The target is a putative nickel-responsive regulator from a bacterium.

Target sequence: MSKLRFGVSVDKELLDVFDRVMKEKGYDNRSEYLRDLMRREVVDHTWDTEEQEVIGVAVYVYEHDKREVNDRILEHAHSHHDLVISTLHIHMDKKNCLEICVLRGKAGLVRRVGERIVAEKGVKFGRFIPATTGRDVV

Starting minibinder: DNIVDEIMEAIREVLEELLKDNGYDPEEMEEIIEQIEKAIRIAIAQEDSSSKKGKKRKVKTIEIELKNLSIEIRLFF

Structure prediction before any mutation:
């Protein structure tokens, strides 16, 4: 009684692709592959909240006169854990700057800093984009 | 390679919208986006080969001047 059974309805086209991926990864058994996927999802969810290394991107627009806001954001990120690896600063016509800030570090911190950046007062448009883990980057 | 690809995937639509709004046609836009990608890739490759620098982080700045925009790229190593 230590194992449970469950069933799912799955589109044939999806299952055909899933089986191909399974074989490419070296699994011969759907149950084995599913168990490994579930275990990885649980571990990754835990680590994505706190410890896993990730890449995140903050994209935001602010007015030229609000440069002190951007300086405070970068100062916090830079002085704590060396999160910022790249920025692109684009002078748009009229009043606006577009900033693209690439962050790398522990998932919990990258998410918190990235979401803080785009929520900062003075940001007209902002989006934080979780990208990939740091382990998969050369 | 993967980090540069992820960066470009995340920012491509924003860059295309920006360039289109500033009068660039699709061919010009693709050339500029490729120029940006190449510059980032080269700078990251250079830093990987010298990653044992001291505690003070090095900043590389790349400036790209376009007919209607100026772009400053800062890479922190």
């Amino acid at each position: 009684m230590s194992k449970l059974r469950f069933g799912v309805s799955v589109d044939k086209e999806l299952l055909d692709v899933f089986d191909r991926v399974m074989k490419e990864k070296g699994y011969d058994n759907r149950s084995e592959y599913l168990r490994d996927l579930m275990r990885r999802e649980v571990v990754d969810h835990t680590w994505d909240t706190e410890e896993q290394e990730v890449i995140g991107v903050a994209v935001y627009v602010y007015e030229h006169d609000k440069r002190e806001v951007n300086d405070r954001i970068l100062e916090h990120a830079h002085s704590h854990h060396d999160l910022v690896i790249s920025t692109l600063h684009i002078h748009m016509d009229k009043k606006n700057c577009l900033e693209i800030c690439v962050l790398r570090g522990k998932a919990g911190l990258v998410r918190r800093v990235g979401e803080r950046i785009v929520a900062e007062k003075g940001v007209k448009f902002g989006r934080f984009i979780p990208a990939t883990t740091g382990r998969d980057v050369v | 390679d993967n980090i540069v690809d992820e960066i470009m995937e995340a920012i491509r639509e924003v860059l295309e919208e920006l360039l289109k709004d500033n009068g660039y046609d699709p061919e010009e836009m693709e050339e500029i986006i490729e120029q940006i990608e190449k510059a980032i890739r080269i700078a990251i490759a250079q830093e990987d080969s010298s990653s044992k620098k001291g505690k003070k982080r090095k900043v590389k700045t790349i400036e790209i001047e376009l007919k209607n925009l100026s772009i400053e790229i800062r890479l922190f190593f």

Every structure and every change in binding described here is a computational prediction, and none has been observed in an experiment.

We begin with E72A and L75F, both in the binder's second strand. E72 pairs its backbone with the target's H89, and L75 rests against the target's S86. When you put these mutations into the binder, predicted affinity holds about level. A72 keeps the backbone hydrogen bond, which needs no particular side chain, while F75 only grazes the target's I85 and S86, so the larger ring seems to add little. The starting design remains the parent, meaning the best design so far, on which each round builds.

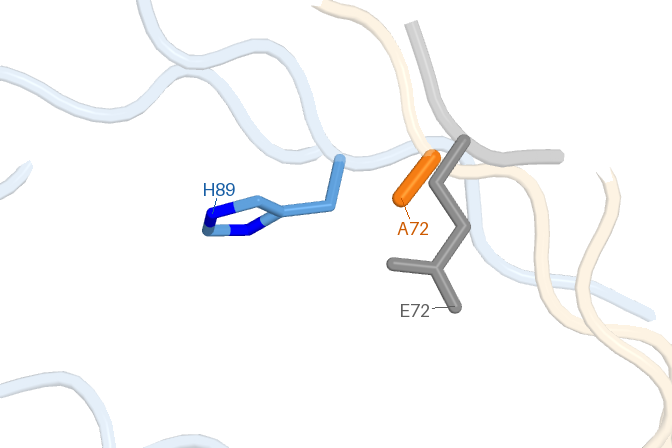
E72A beside the target's H89, with the old side chain in gray, the new one in orange and target residues in blue. Throughout, dashed lines are the polar contacts of just the one model drawn; the text goes by what most predictions agree on, which may be fewer bonds.

Round two tries K56R and F76Y. K56 sits in a binder loop with no steady hold on the target. F76, in the second strand, lies against the target's V84, I85, S86 and T87, and pairs its backbone with I85. Relative to the parent, these mutations seem to favor complex formation in the model. Y76 keeps the backbone bond and its contacts with V84 and I85, and trades S86 and T87 for the target's H78. A ring with a polar tip may suit that histidine. R56 finds no steady partner, but we cannot separate the two mutations, and both go forward.

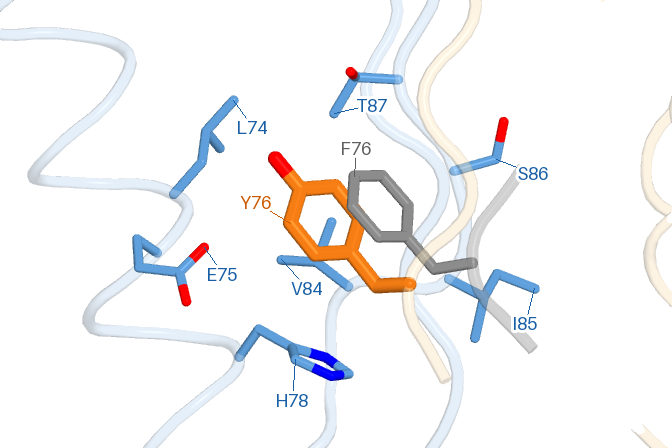
F76Y among the target's H78, V84, I85, S86 and T87.

Round three combines V14E with the reversal Y76F. V14, in the binder's first helix, touches the target's V59 and I100, and Y76 has the contacts we just saw. After these mutations, the binder is predicted to show rough parity with the parent. E14 keeps V59, loses I100 and forms a salt bridge with the target's R127. F76 recovers S86 and T87 and also reaches H78, so that contact does not require a tyrosine. Gains and losses may be cancelling, and the parent stays.

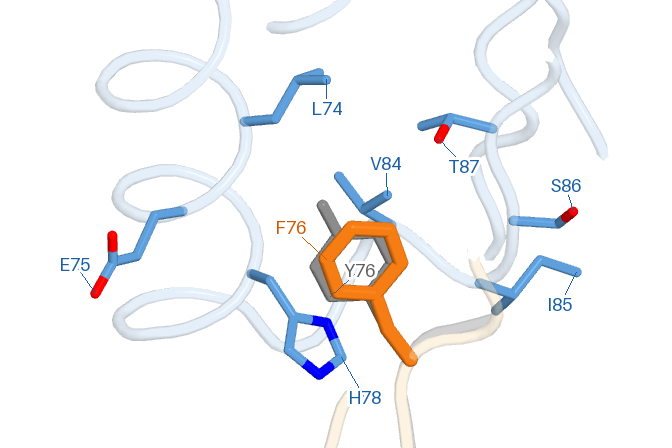
Y76F near the target's H78, V84, I85, S86 and T87.

Round four makes V14F and L15A in the first helix. V14 meets the target's V59 and I100, while L15 just brushes its L88 and I100. Set against the parent, this pair is predicted to underperform. F14 contacts the target's F125 in place of the valine's partners, A15 has no steady contact, and the binder's I11 loses the target's L88. Enlarging one side chain while shrinking its neighbor probably spoils the fit of the helix. We keep neither.

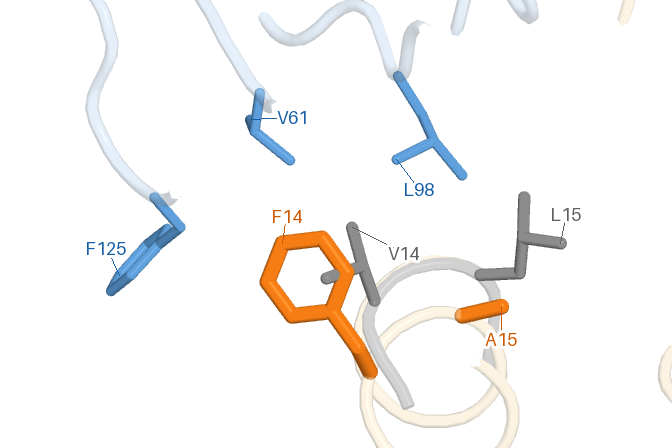
V14F and L15A with the target's V61, L98 and F125, the old binder laid onto the new pose.

In round five we have E6Q and L75F. E6, in the first helix, leans on the target's I55, and L75 now lies only lightly against its I85 and S86. The predicted effect on affinity is detrimental. Q6 makes just a glancing contact with the target's T132, F75 stays as marginal as the leucine, and the binder's I11 and V14 lose the target's L88 and I100. Since L75F was part of a neutral pair earlier, suspicion falls on the lost glutamate, though that is an inference. The parent is unchanged.

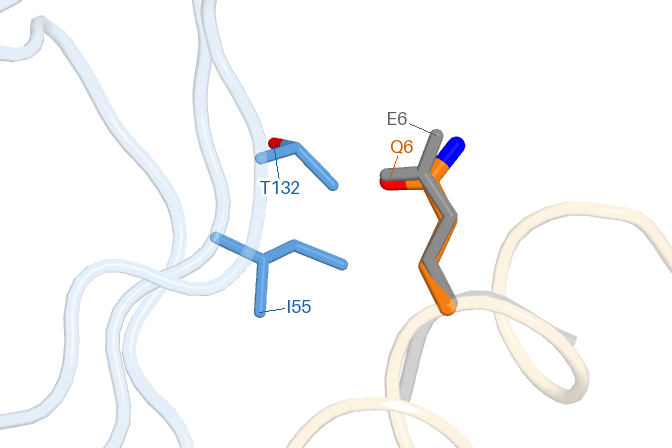
E6Q with the target's I55 and T132.

Round six brings I3L and L18Y, toward opposite ends of the first helix. I3 touches the target's I55, I85 and R104, and L18 its I90 and L98. When you put these into the binder, predicted affinity rises. L3 only skims I85 and R104, but Y18 keeps both of the leucine's partners and extends to the target's M92. The binder's L15 also settles against the target's I100, and its E17 forms a salt bridge with R127. The ring plausibly covers more of this hydrophobic patch, although either mutation could contribute. This design becomes the parent.

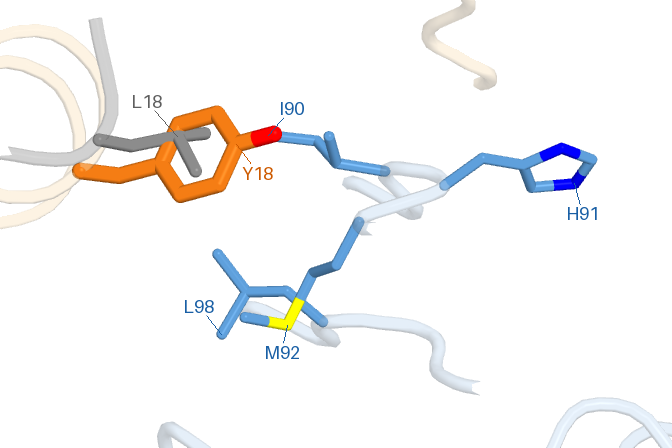
L18Y among the target's I90, H91, M92 and L98.

Round seven tests E6R and D21E in the first helix. In this parent, E6 forms a salt bridge with the target's R104, and D21 has no steady partner. Relative to the parent, the pair seems to strongly disfavor complex formation in the model. R6 just brushes the target's A131 and T133, and E21 still finds no partner. The binder's I7, I11 and V14 lose the target's S86, L88 and I100, respectively. Reversing the charge removes the salt bridge and may unseat the helix. Both mutations are dropped.

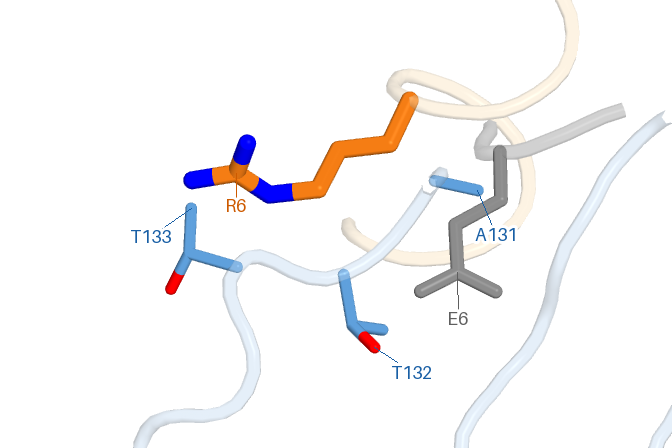
E6R near the target's A131, T132 and T133, the old binder laid onto the new pose.

Round eight pairs D21E with E47A, in the binder's second helix. Neither original residue has a steady target contact. After these mutations, the binder is predicted to lose affinity relative to the parent. E21 remains unengaged, while A47 touches the target's I85 and makes a backbone hydrogen bond to its R104. The pose shifts, though, and I7, I11 and V14 lose the same contacts as in round seven. The small alanine may let the second helix approach at the expense of the first. The parent stands.

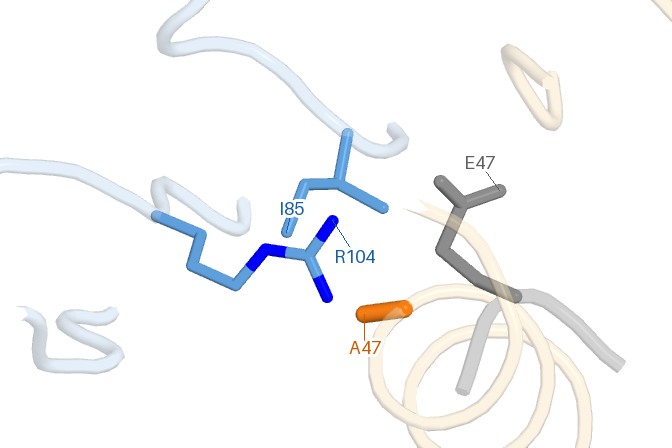
E47A with the target's I85 and R104, the old binder laid onto the new pose.

Round nine takes I11V together with E47A. I11, midway along the first helix, sits against the target's L88 and I100, and E47 is unengaged. Measured against the parent in the model, this pair falls far short. V11 keeps I100 but loses L88, and A47 again meets the target's I85. The pose shifts, and the binder's L15 loses L88 as well. Valine is a carbon shorter than isoleucine, which probably leaves this hydrophobic stretch less well filled. Neither mutation is kept.

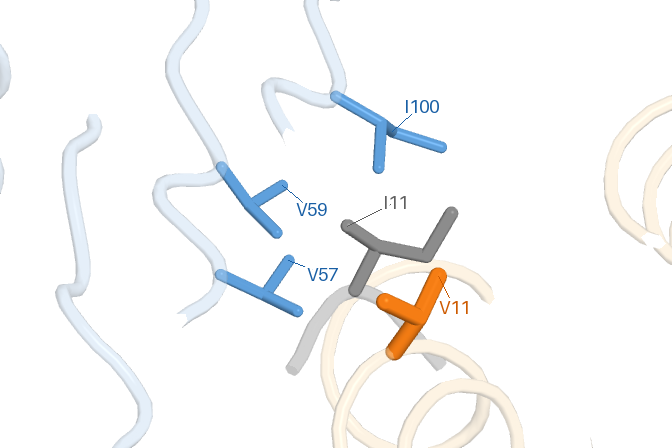
I11V with the target's V57, V59 and I100, the old binder laid onto the new pose.

Round ten removes the hydroxyls from two binder tyrosines with Y18F and Y76F. Y18 covers the target's I90, M92 and L98, and Y76 its H78, V84 and I85. The expected effect on affinity is unfavorable. Yet both phenylalanines keep those partners, the backbone bond to I85 survives, and the binder's R74 even gains a hydrogen bond to the target's T87 and a salt bridge with its E99. The contacts do not explain this result. The tyrosines stay.

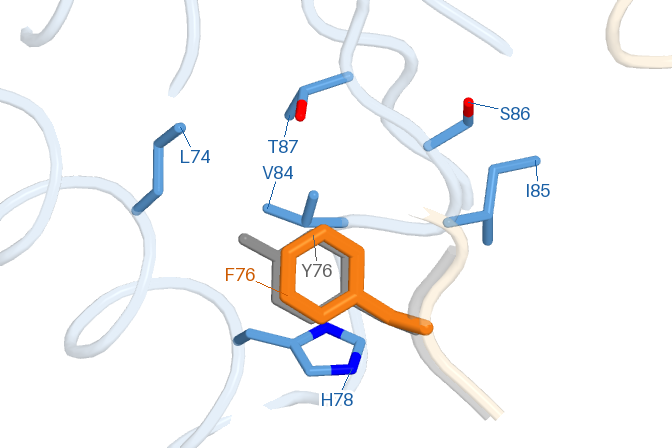
Y76F beside the target's H78, V84 and I85.

Round eleven combines E6R and E72A. In the parent, E6 forms a salt bridge with the target's R104, and E72 forms one with its R67 alongside the backbone pairing with H89. When you put both mutations into the binder, predicted affinity falls sharply. R6 only grazes the target's T132, T133 and V137, and A72 retains just the backbone bond. Losing both bridges is a likely cause. E72A was tolerated in round one, but there the glutamate had no salt bridge to give up. We stay with the parent.

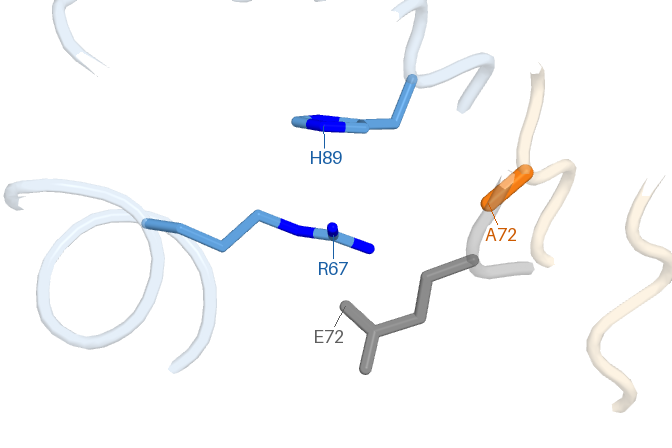
E72A with the target's R67 and H89.

Round twelve introduces A10N and R56Y. A10, in the first helix, lightly touches the target's I55, V57 and V102, and the loop residue R56 just reaches its D82. Relative to the parent, these mutations seem to weigh heavily against complex formation in the model. N10 contacts the target's A131 instead, and Y56 has no steady partner. The binder's I11 loses L88, and its E17 loses the bridge to R127. A larger, polar side chain may fit poorly against that hydrophobic surface, and losing a positive charge near D82 could add to the cost. Both are discarded.

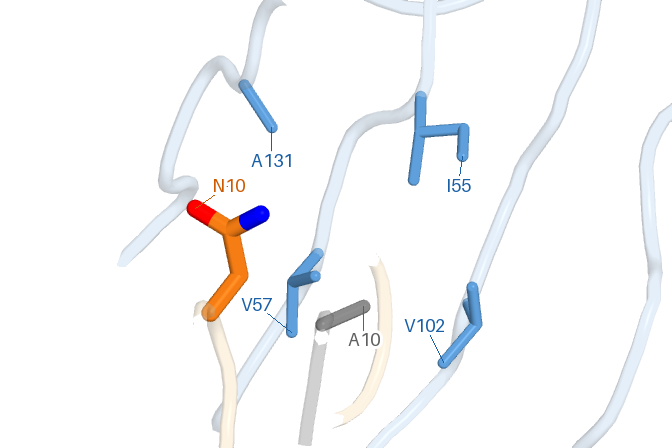
A10N among the target's I55, V57, V102 and A131.

Round thirteen makes L15G and E72R. L15 rests on the target's L88 and I100, and E72 engages its R67 and H89. After these mutations, the binder is predicted to show a large loss in affinity. G15 has no steady contact, and neighboring Y18 loses the target's L98. R72 keeps the backbone bond but cannot form a salt bridge with another arginine. Glycine also tends to destabilize helices, so either mutation could be responsible, and the parent carries on.

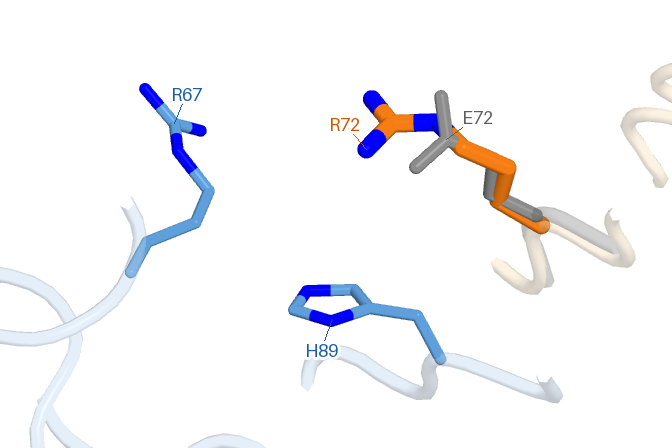
E72R with the target's R67 and H89.

Round fourteen tries Y18R and L69E. Y18 spans the target's I90, M92 and L98, and L69, in the second strand, also touches I90. Set against the parent, the pair is predicted to underperform by a wide margin. The binder adopts a different pose, in which R18 keeps only M92 and sits near the like charge of the target's K124, while E69 has no steady contact. The hydrophobic patch around I90 is probably a poor home for charged side chains. Neither goes forward.

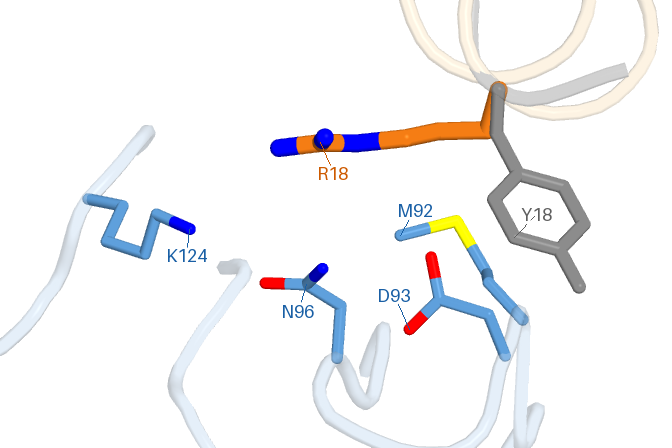
Y18R near the target's M92, D93, N96 and K124, the old binder laid onto the new pose.

Round fifteen joins E6R with Y18L. E6 has its bridge to the target's R104, and Y18 its contacts with I90, M92 and L98. The predicted effect on affinity is detrimental. R6 leans on the target's I55 but lies close to R104, where like charges should repel. L18 keeps I90 and L98 and gives up M92. This fits a preference for an acid at 6 and a tyrosine at 18, without telling us which matters more. The parent keeps both.

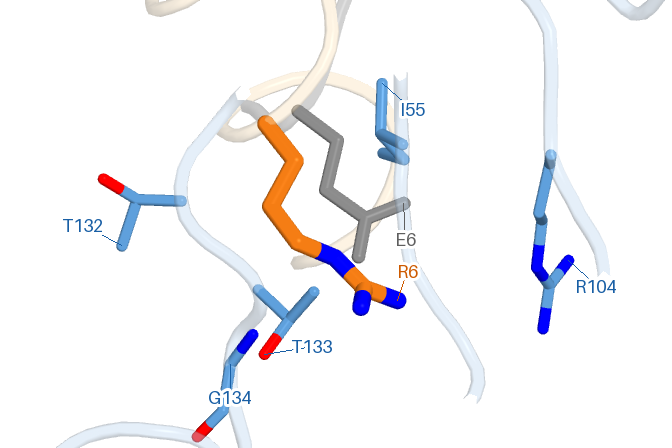
E6R beside the target's I55 and R104, the old binder laid onto the new pose.

Round sixteen is I7T with E72S. I7, in the first helix, touches the target's S86, and E72 engages its R67 and H89. When you put these into the binder, predicted affinity falls. The pose shifts, T7 merely brushes the target's V102, and the binder's I11 loses L88. S72 preserves the backbone bond without the salt bridge. Reduced hydrophobic bulk and the missing charge may each play a part, and we keep neither mutation.

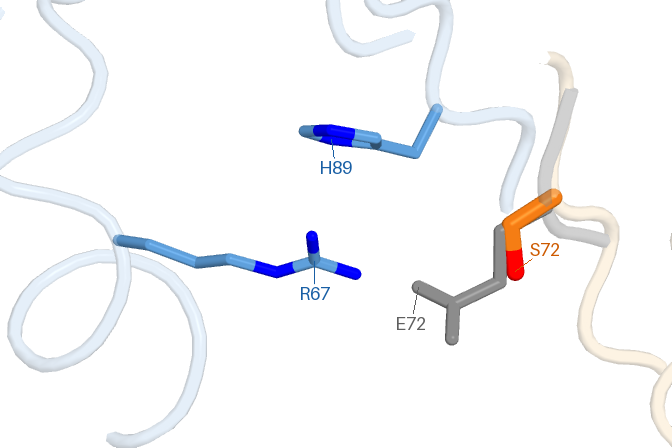
E72S with the target's R67 and H89.

Round seventeen makes A43I and E47A, one turn apart in the second helix. Neither A43 nor E47 has a steady target contact. Relative to the parent, the pair seems to favor complex formation in the model. I43 nestles among the target's S86, L88, I100 and V102, with a backbone hydrogen bond to S86. A47 touches the target's I55 and makes a backbone bond to R104.

The pose shifts, so that the binder's I11 gives up L88 and I100, while its L3 gains V57 and A131 and its E6 gains I129. E47A appeared in two losing pairs, and the likely difference here is that I43 fills the surface the first helix vacates. We have no test of A43I alone. Both mutations enter the new parent.

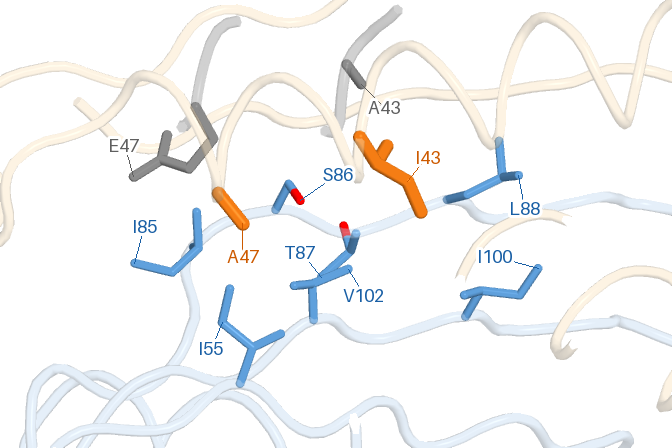
A43I and E47A against the target's I55, S86, L88, I100 and V102, the old binder laid onto the new pose.

Round eighteen tests I11S and Y24A. I11 now lies against the target's V59 and L98, and Y24, in a binder loop, has no steady target contact. After these mutations, the binder is predicted to lose a great deal of affinity. S11 scarcely reaches V59, and A24 remains unengaged. The binder's strand slips in register, with E72 pairing to the target's H91, R74 to H89 and Y76 to T87, and I43 loses its bond to S86. A small polar residue at 11 probably removes an anchor, though Y24 may also support the binder's own fold. The parent stays.

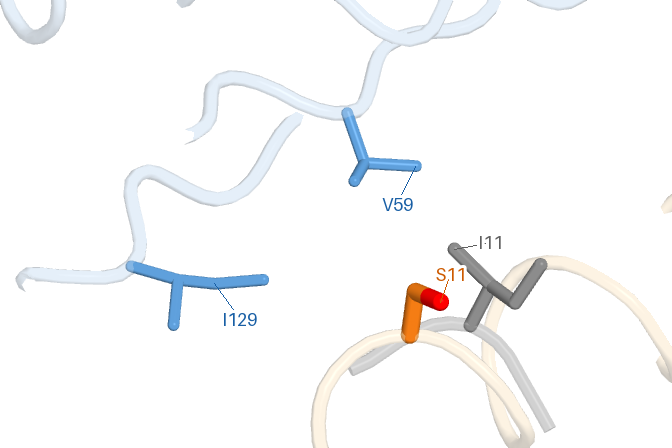
I11S with the target's V59 and I129, the old binder laid onto the new pose.

Round nineteen brings V14I and L15M. In the current pose, V14 touches the target's F125, and L15 grazes its M92. Set against the parent, this pair is predicted to do far worse. I14 contacts the target's V59 instead of F125, and M15 only skims M92 and L98. In the second helix, I43 loses the target's I100 and its bond to S86, and Q46 loses I85. Even conservative changes may disturb how the two helices share this surface, though the contacts only partly explain so large a drop. Neither is kept.

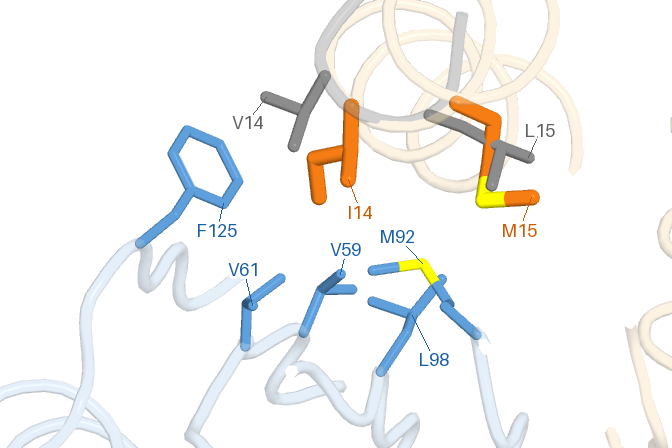
V14I and L15M among the target's V59, V61, M92, L98 and F125.

The best design overall is the one from round seventeen, carrying I3L, L18Y, A43I, E47A, K56R and F76Y. It is predicted to bind far better than the starting design, and the model is confident in its interface.

Final minibinder: DNLVDEIMEAIREVLEEYLKDNGYDPEEMEEIIEQIEKAIRIIIAQADSSSKKGKRRKVKTIEIELKNLSIEIRLYF

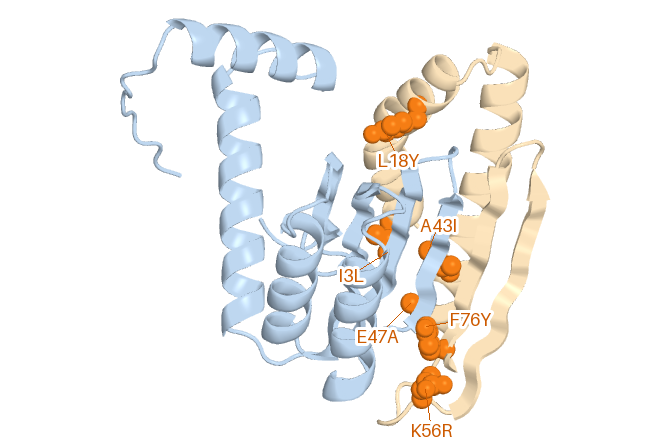
The whole final complex, with the target in pale blue, the binder in pale orange and the side chains that differ from the start as orange spheres.

So what does this target want? The predictions favor a binder that pairs a strand with the edge of the target's sheet and covers the sheet's hydrophobic face with two helices. The binder's S70, E72, R74 and Y76 pair their backbones with the target's H91, H89, T87 and I85. Along that strand, the model favors hydrophobic side chains at 69 and 71, against the target's I90 and L88, and an aromatic ring at 76, preferably tyrosine, beside its H78, V84 and I85.

In the second helix, the favored combination is isoleucine at 43, reaching the target's L88, I100 and V102, with a small alanine at 47 by its I55. The binder's I36, A39 and I40 extend that hydrophobic cover. In the first helix, the predictions favor L3 and I7 against the target's V57, a small A10, a full-sized I11 against V59 and L98, V14 against F125, leucine at 15, and Y18 against M92.

Glutamates at 6 and 72 also look worth keeping, although their salt bridges to the target's R104 and R67 belong to an earlier pose. The predictions argue against arginine at those positions, charges at 18 and 69, polar replacements at 7, 10 and 11, shrinking 11 or 15, extra bulk at 14, and alanine at 47 without isoleucine at 43. Because the mutations all came in pairs, these preferences for single positions remain inferences.